Engineer: The binder covers a mostly helical surface, with adjoining loops, on the regulatory protein NPR central domain-containing protein of Aegilops tauschii subsp. strangulata.

The target sequence is: LAPCHTCELCKQLAGMVEKASIEDVMKVLMASRKQDLHQLWNTCSHLVAKSGLPPEVLAKHLPLDVVAKIDDLRLKSSMSRRS

The starting nanobody, numbered sequentially along its chain, is: QVQLQESGGGSVQPGGSLTLSCAASGYSIRRLALGWFRQAPGKENEGVAAIGAGGGEATYADSVKGRFTISRDNAKDTVYLRMNSLKPEDTAIYYCASGVKASLRPSDYDYWGQGTQVTVSS

Computed backbone of the complex, before any changes:
């Protein structure tokens, strides 16, 4: 529960979410925001961005400012691939 | 676009078996929850079975427990409903759905198939 940039628990959670359901990824995403856990935030936000879920679906489960950040990640990824 | 398409419906005698399939296209279902729903004439849409993405256990309506099995094949982006010991009251249009959370409530799902008819005639 304590914030940790490099703690073993944070690293284990990051590894676990790589195989998790999108529901669990979203839960960890929101917890990582609340606890200011940057590594988990980055991992989970990229996983949500890769999910292909459109913004209107994401908005049913995530705050709109988080949805906006996910959309921004998708735009940056698209530009990197010569969208 | 995300699309779900059911197949495998048909007519069967009471006590018979059918397996429904639902193929997803336009996206991967591996992180998504999947469900089967049915609607009989004059009835509300009801949840039949749901399955979570990551090893979660399947959930079933009481009326189908022990007779129906939901399963998924993420490599084929397909969900199945194996229906055994069919009864006339199982007659309905069956729909597959995908969403974030496994649930027997239709409102928790975001993508829906077109439906396939199952008829169990006595």
């Amino acid at each position: 529960l304590a914030p940790c940039h490099t703690c073993e628990l944070c690293k284990q959670l990051a590894g676990m979410v790589e195989k998790a359901s999108i529901e669990d990824v979203m839960k960890v995403l929101m917890a990582s925001r609340k606890q200011d856990l940057h590594q988990l935030w980055n991992t989970c936000s990229h996983l949500v961005a890769k999910s292909g879920l459109p913004p209107e679906v994401l908005a049913k489960h995530l705050p709109l400012d988080v949805v906006a950040k996910i959309d921004d990640l998708r735009l940056k990824s698209s530009m990197s691939r010569r969208s | 676009q995300v699309q779900l398409q059911e197949s495998g419906g048909g007519s069967v005698q009471p006590g018979g078996s059918l397996t429904l399939s639902c193929a997803a296209s336009g996206y991967s279902i591996r992180r998504l929850a999947l469900g089967w729903f049915r609607q009989a004439p004059g009835k509300e849409n009801e949840g039949v079975a749901a399955i979570g993405a990551g090893g979660g256990e399947a959930t079933y309506a009481d009326s189908v427990k022990g007779r129906f099995t939901i399963s998924r094949d993420n490599a084929k982006d397909t969900v199945y409903l194996r229906m055994n010991s069919l009864k006339p009251e199982d007659t309905a249009i069956y729909y597959c759905a995908s969403g974030v959370k496994a649930s027997l409530r239709p409102s928790d799902y975001d993508y829906w198939g077109q439906g396939t008819q199952v008829t169990v005639s006595s």

Analyst: All the structures and binding changes here are computed predictions, not laboratory measurements.

Engineer: How does the binder compare with the start after Arg31 to Tyr, Leu32 to Phe and Ser107 to Glu?

Analyst: It is predicted to bind far worse. In CDR1, Arg31 originally hydrogen-bonds to the target backbone at Val17, Glu18 and Ala20, and Leu32 rests on target Ile22. Ser107 has no steady partner. The mutant has no reliable placement, so lost hydrogen bonds are only a possible cause.

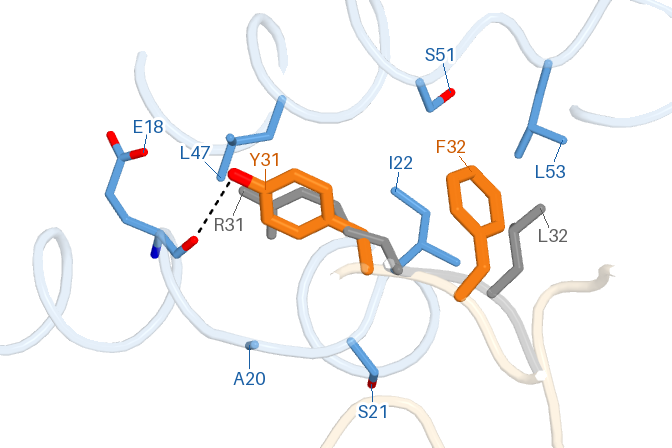
Arg31 to Tyr and Leu32 to Phe near target Ile22, with old side chains gray, new ones orange and target residues blue. Each close-up shows one of several predicted models, with close polar atoms joined by dashes; the text counts only contacts that most of the models share.

Engineer: Does Arg31 to Asp, with Leu104 to Met, strengthen binding?

Analyst: No, predicted binding is far weaker, with no dependable pose. Leu104 has no stable contact to lose, so suspicion falls on the short, acidic Asp31, which cannot donate arginine's hydrogen bonds.

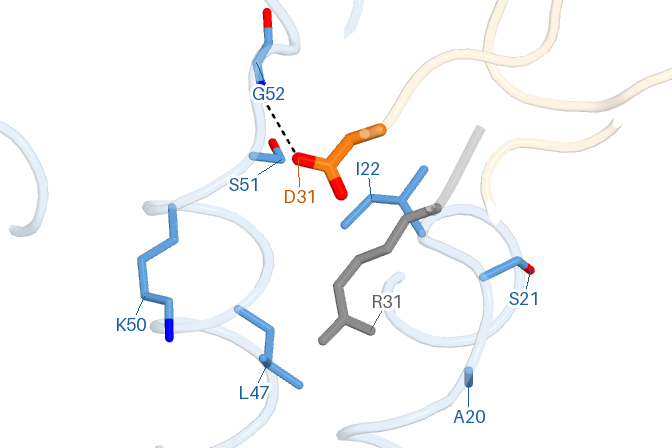
Arg31 to Asp near target Ala20, Ile22 and Leu47.

Engineer: With Val100 to Lys and Tyr111 to Met in CDR3, does it bind less or more avidly?

Analyst: Far less avidly, by prediction. Val100 lies against target Ile22, Glu23, Met26 and His61, whereas Tyr111 only grazes the surface. That partly nonpolar patch may resist a charge, though the mutant's position is uncertain.

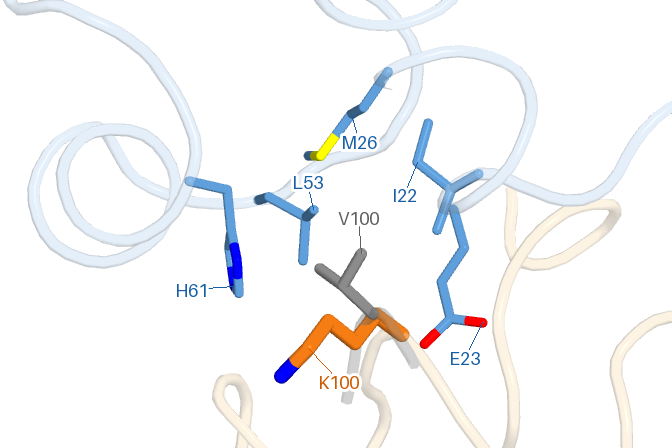
Val100 to Lys near target Ile22, Glu23 and Met26.

Engineer: Do Leu32 to Glu, Ala53 to His and Val100 to Leu make a better or worse binder?

Analyst: A far worse one in the prediction, with no trustworthy pose. Leu32 and Val100 originally touch target Ile22, and Ala53 in CDR2 meets target Ser21. Added charge or bulk could disrupt that fit.

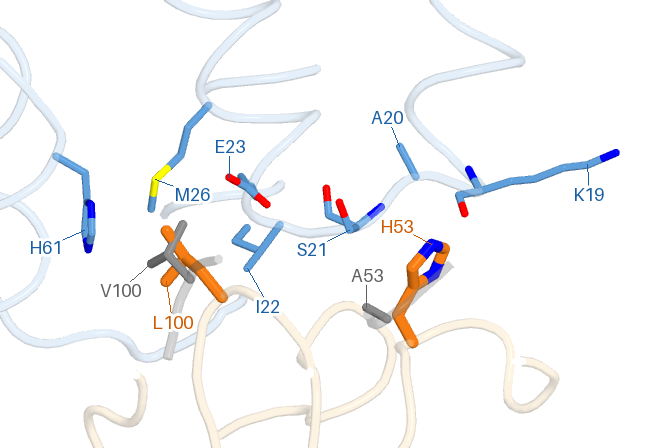
Val100 to Leu and Ala53 to His near target Ser21 and Ile22.

Engineer: Were it to carry Arg31 to Phe, Gly52 to Ser and Lys101 to Ser, how would it fare?

Analyst: Likely far worse, and no clear pose is predicted. Phenylalanine cannot make Arg31's side-chain hydrogen bonds, and serine may miss Lys101's contact with target Glu23. Binder Gly52 has no steady contact beforehand.

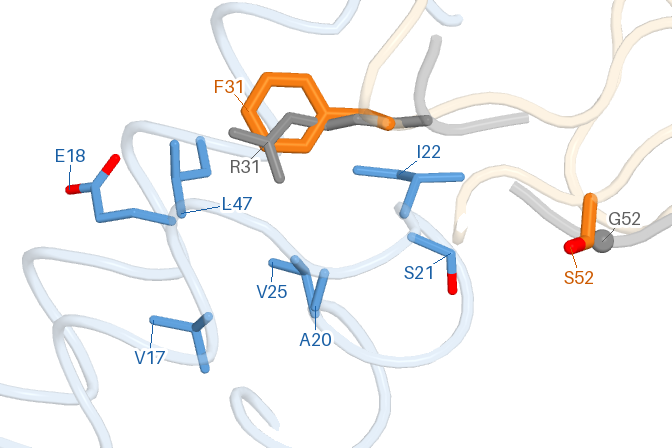
Arg31 to Phe and Gly52 to Ser, with target Ala20 and Ile22.

Engineer: How does it compare following Tyr27 to Phe, Arg31 to His and Asp110 to Ser?

Analyst: It is predicted to bind better, becoming the best design so far. His31 keeps hydrogen bonds to the target backbone at Ala20 and Ile22 and adds packing against Val25. Phe27 now meets target Ser51, and binder Ser28 pairs backbones with target Lys50. These gains may outweigh losing Asp110's salt bridge to target Lys60 and some Val100 packing, but no substitution is isolated.

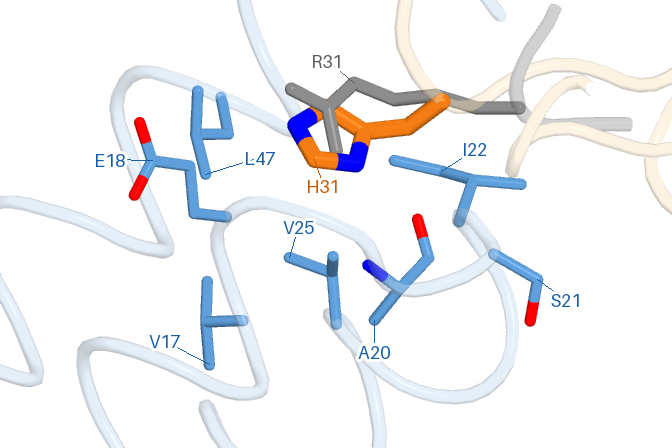
Arg31 to His near target Ala20, Ile22 and Val25.

Engineer: From that design, do Phe27 to Tyr and His31 to Phe tighten its hold?

Analyst: No, computed binding weakens greatly, leaving the pose unresolved. Phe31 cannot reproduce histidine's hydrogen bond to target Ala20, and the restored hydroxyl might disturb packing on target Ser51.

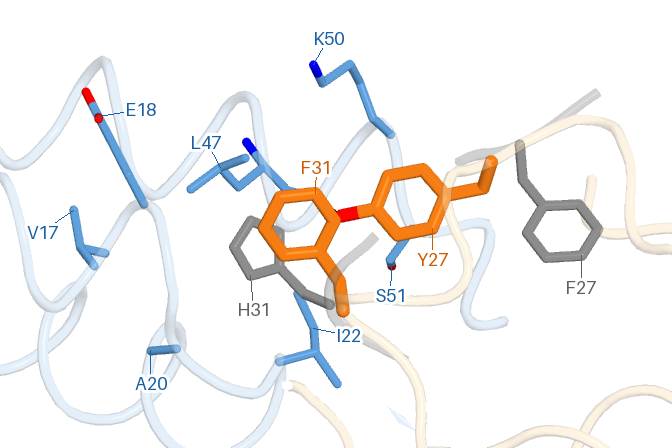
His31 to Phe and Phe27 to Tyr near target Ala20 and Ser51.

Engineer: Is binding less or more avid with His31 to Met, Val100 to Ile and Tyr111 to Met?

Analyst: Less avid, as modelled. Met31 still packs but drops the bond to target Ala20. Met111 loses the hydrogen bond Tyr111 now makes to target Gly52. Ile100 reaches target His61, apparently without compensating.

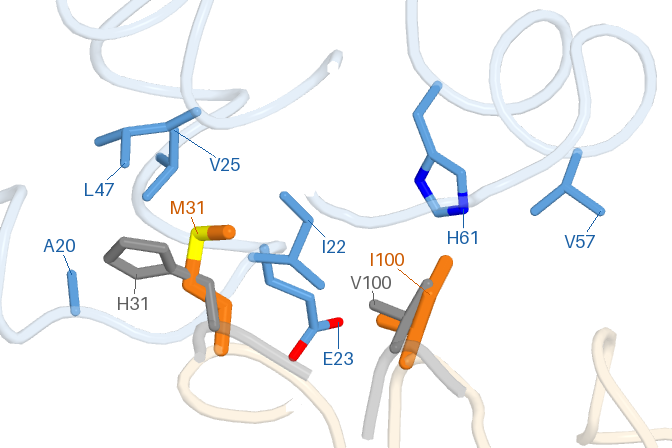
His31 to Met and Val100 to Ile near target Ile22 and His61.

Engineer: Is the binder better or worse with Ser28 to Thr, Arg30 to Asn and Tyr111 to Ser?

Analyst: Better by prediction, and all are kept. Thr28 adds a hydrogen bond to the backbone of target Lys50. Yet Arg30's bond to target Glu18 and Tyr111's to target Gly52 vanish, so contacts explain this only partly.

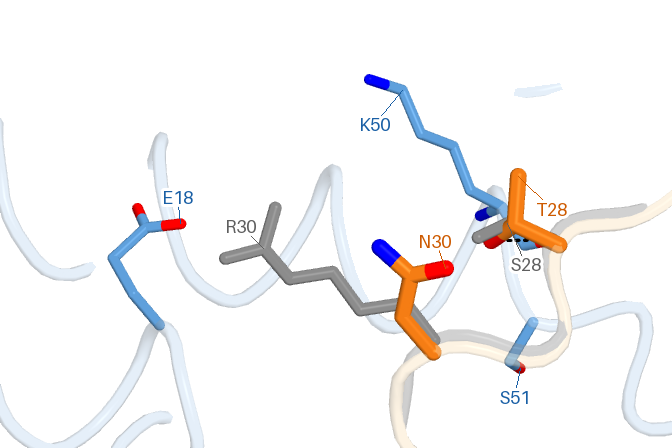
Ser28 to Thr and Arg30 to Asn near target Glu18 and Lys50.

Engineer: How would that design fare with Asn30 to Arg and Ser111 to Thr?

Analyst: It is expected to do better, so both carry forward. Arg30 merely brushes target Glu18 and Leu47, while Asn30 and both residues at 111 lack steady contacts. The contacts offer no clear explanation.

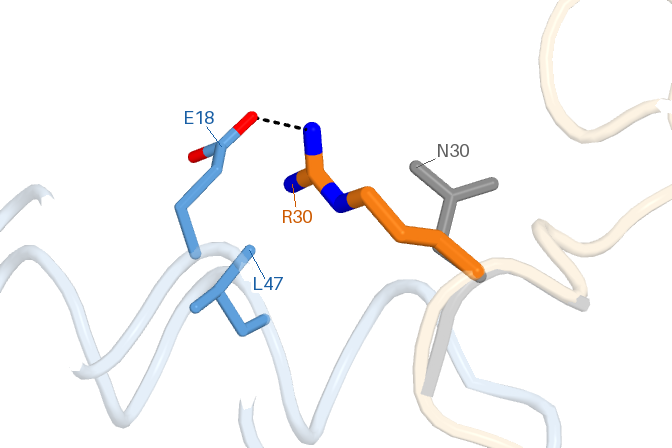
Asn30 to Arg near target Glu18 and Leu47.

Engineer: After Phe27 to Trp and Thr28 to Val, how does it compare with the best design so far?

Analyst: Modelled binding is far worse. Trp27 keeps target Ser51 but loses Gly52, and Val28 loses the backbone pairing with target Lys50. His31 and Leu32 also shed packing, suggesting that CDR1 shifts.

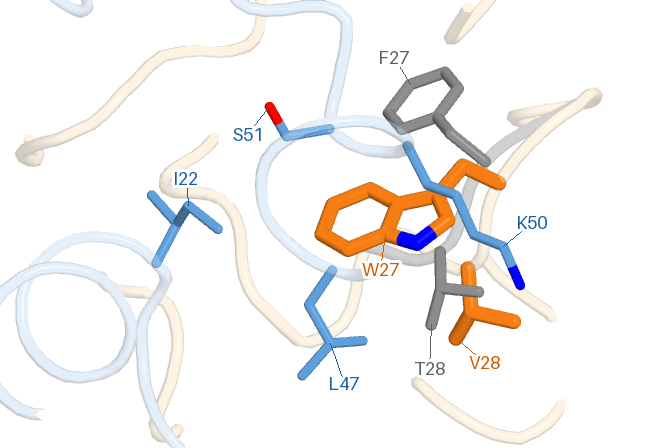
Phe27 to Trp and Thr28 to Val near target Lys50 and Ser51, with the old binder laid onto the new pose.

Engineer: Do Thr28 to Ser, His31 to Phe and Ser110 to Asp strengthen binding?

Analyst: No, it is predicted to be far weaker. Ser28 keeps the backbone pairing, and position 110 trades target Pro54 for Val57. Phe31 packs broadly but lacks the hydrogen bond to target Ala20, which packing perhaps cannot replace.

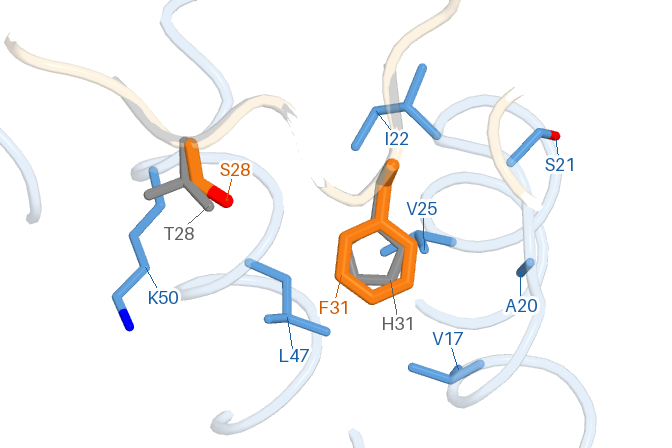
His31 to Phe and Thr28 to Ser near target Ala20 and Lys50.

Engineer: Does a mutant with Thr28 to Arg, Arg30 to Leu and Val100 to Phe bind less or more avidly?

Analyst: Far less avidly, the prediction says. Arg28 retains the backbone pairing and position 30 stays peripheral. Phe100 leaves target Leu53 for Met26 and His61, so its ring may fit poorly.

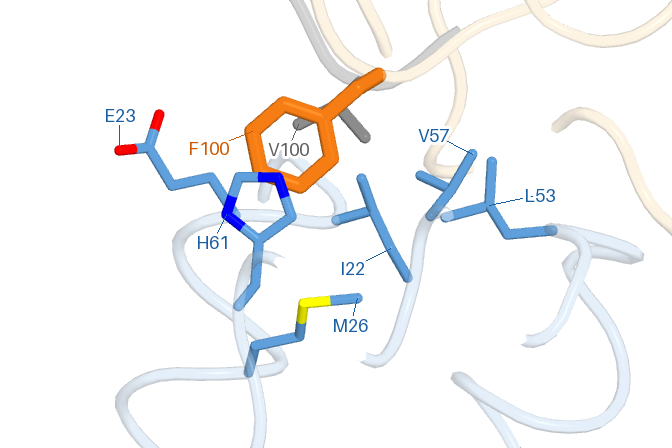
Val100 to Phe near target Met26, Leu53 and His61.

Engineer: Do Leu32 to Ile, Val100 to Glu and Ser110 to Thr give a better or worse binder?

Analyst: A worse one, as computed. Glu100 hydrogen-bonds to target His61 but leaves Ile22 and sits near Glu23, where like charges probably repel. Ile32 loses target Ser51, while Thr110 keeps target Pro54.

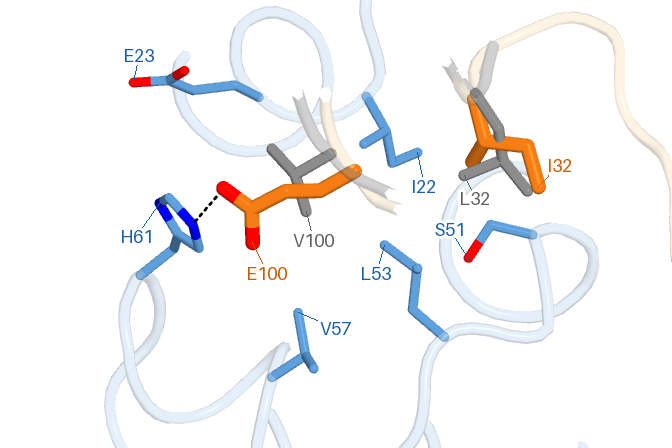
Val100 to Glu and Leu32 to Ile near target Glu23, Ser51 and His61.

Engineer: Were it to carry Phe27 to Asn, Arg30 to Lys and His31 to Glu, how would it do?

Analyst: Likely far worse, with no credible predicted pose. Arg30 has little contact to lose, so removing Phe27's ring from target Ser51 and His31's from Ile22, Val25 and Leu47 probably matters more.

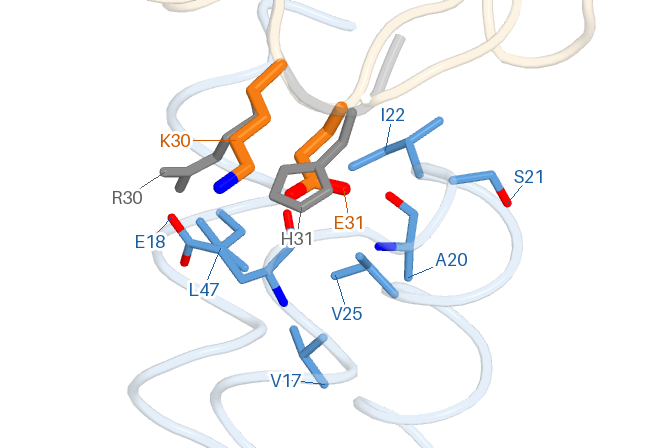
His31 to Glu and Arg30 to Lys near target Glu18 and Ile22, with the mutant laid onto the earlier design's pose.

Engineer: How does it compare following Ala53 to Gln and Val100 to Asn?

Analyst: Predicted binding is far worse. Gln53 keeps target Ser21 and adds Ala20. Asn100 hydrogen-bonds to target Glu23 but abandons Ile22 and Leu53, plausibly a poor exchange for nonpolar packing.

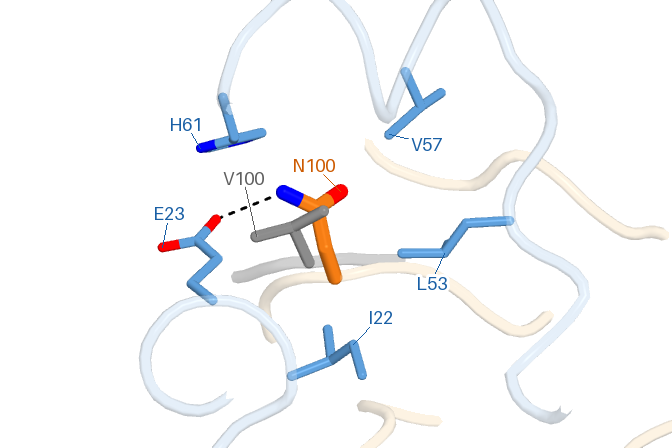
Val100 to Asn near target Ile22, Glu23 and Leu53.

Engineer: Which design is best overall?

Analyst: The one carrying Tyr27 to Phe, Ser28 to Thr, Arg31 to His, Asp110 to Ser and Tyr111 to Thr. It is predicted to bind far better than the start, with a confidently modelled interface.

Its sequence is: QVQLQESGGGSVQPGGSLTLSCAASGFTIRHLALGWFRQAPGKENEGVAAIGAGGGEATYADSVKGRFTISRDNAKDTVYLRMNSLKPEDTAIYYCASGVKASLRPSDYSTWGQGTQVTVSS

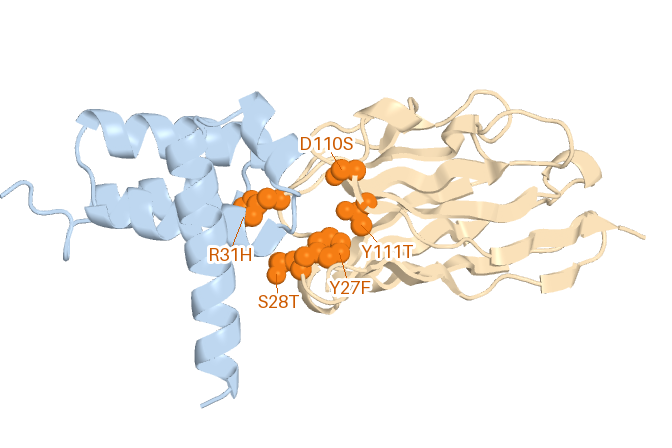
The final complex, with the target pale blue, the binder pale orange and side chains differing from the start as orange spheres.

Engineer: What does this target want from a binder?

Analyst: The predictions favor an interface led by CDR1. His31 combines packing against target Ile22, Val25 and Leu47 with a hydrogen bond to the Ala20 backbone. Phe27 covers target Ser51 and Gly52, and a small hydroxyl-bearing residue at 28 pairs backbones with target Lys50. Nonpolar Leu32 and Val100 meet target Ile22 and Leu53, while small Ala53 and Ser110 touch target Ser21 and Pro54, respectively.

The predictions disfavor acidic or purely nonpolar side chains at 31, tyrosine there, and larger, polar or charged replacements for Val100. Because the substitutions come in groups, each preference remains an inference.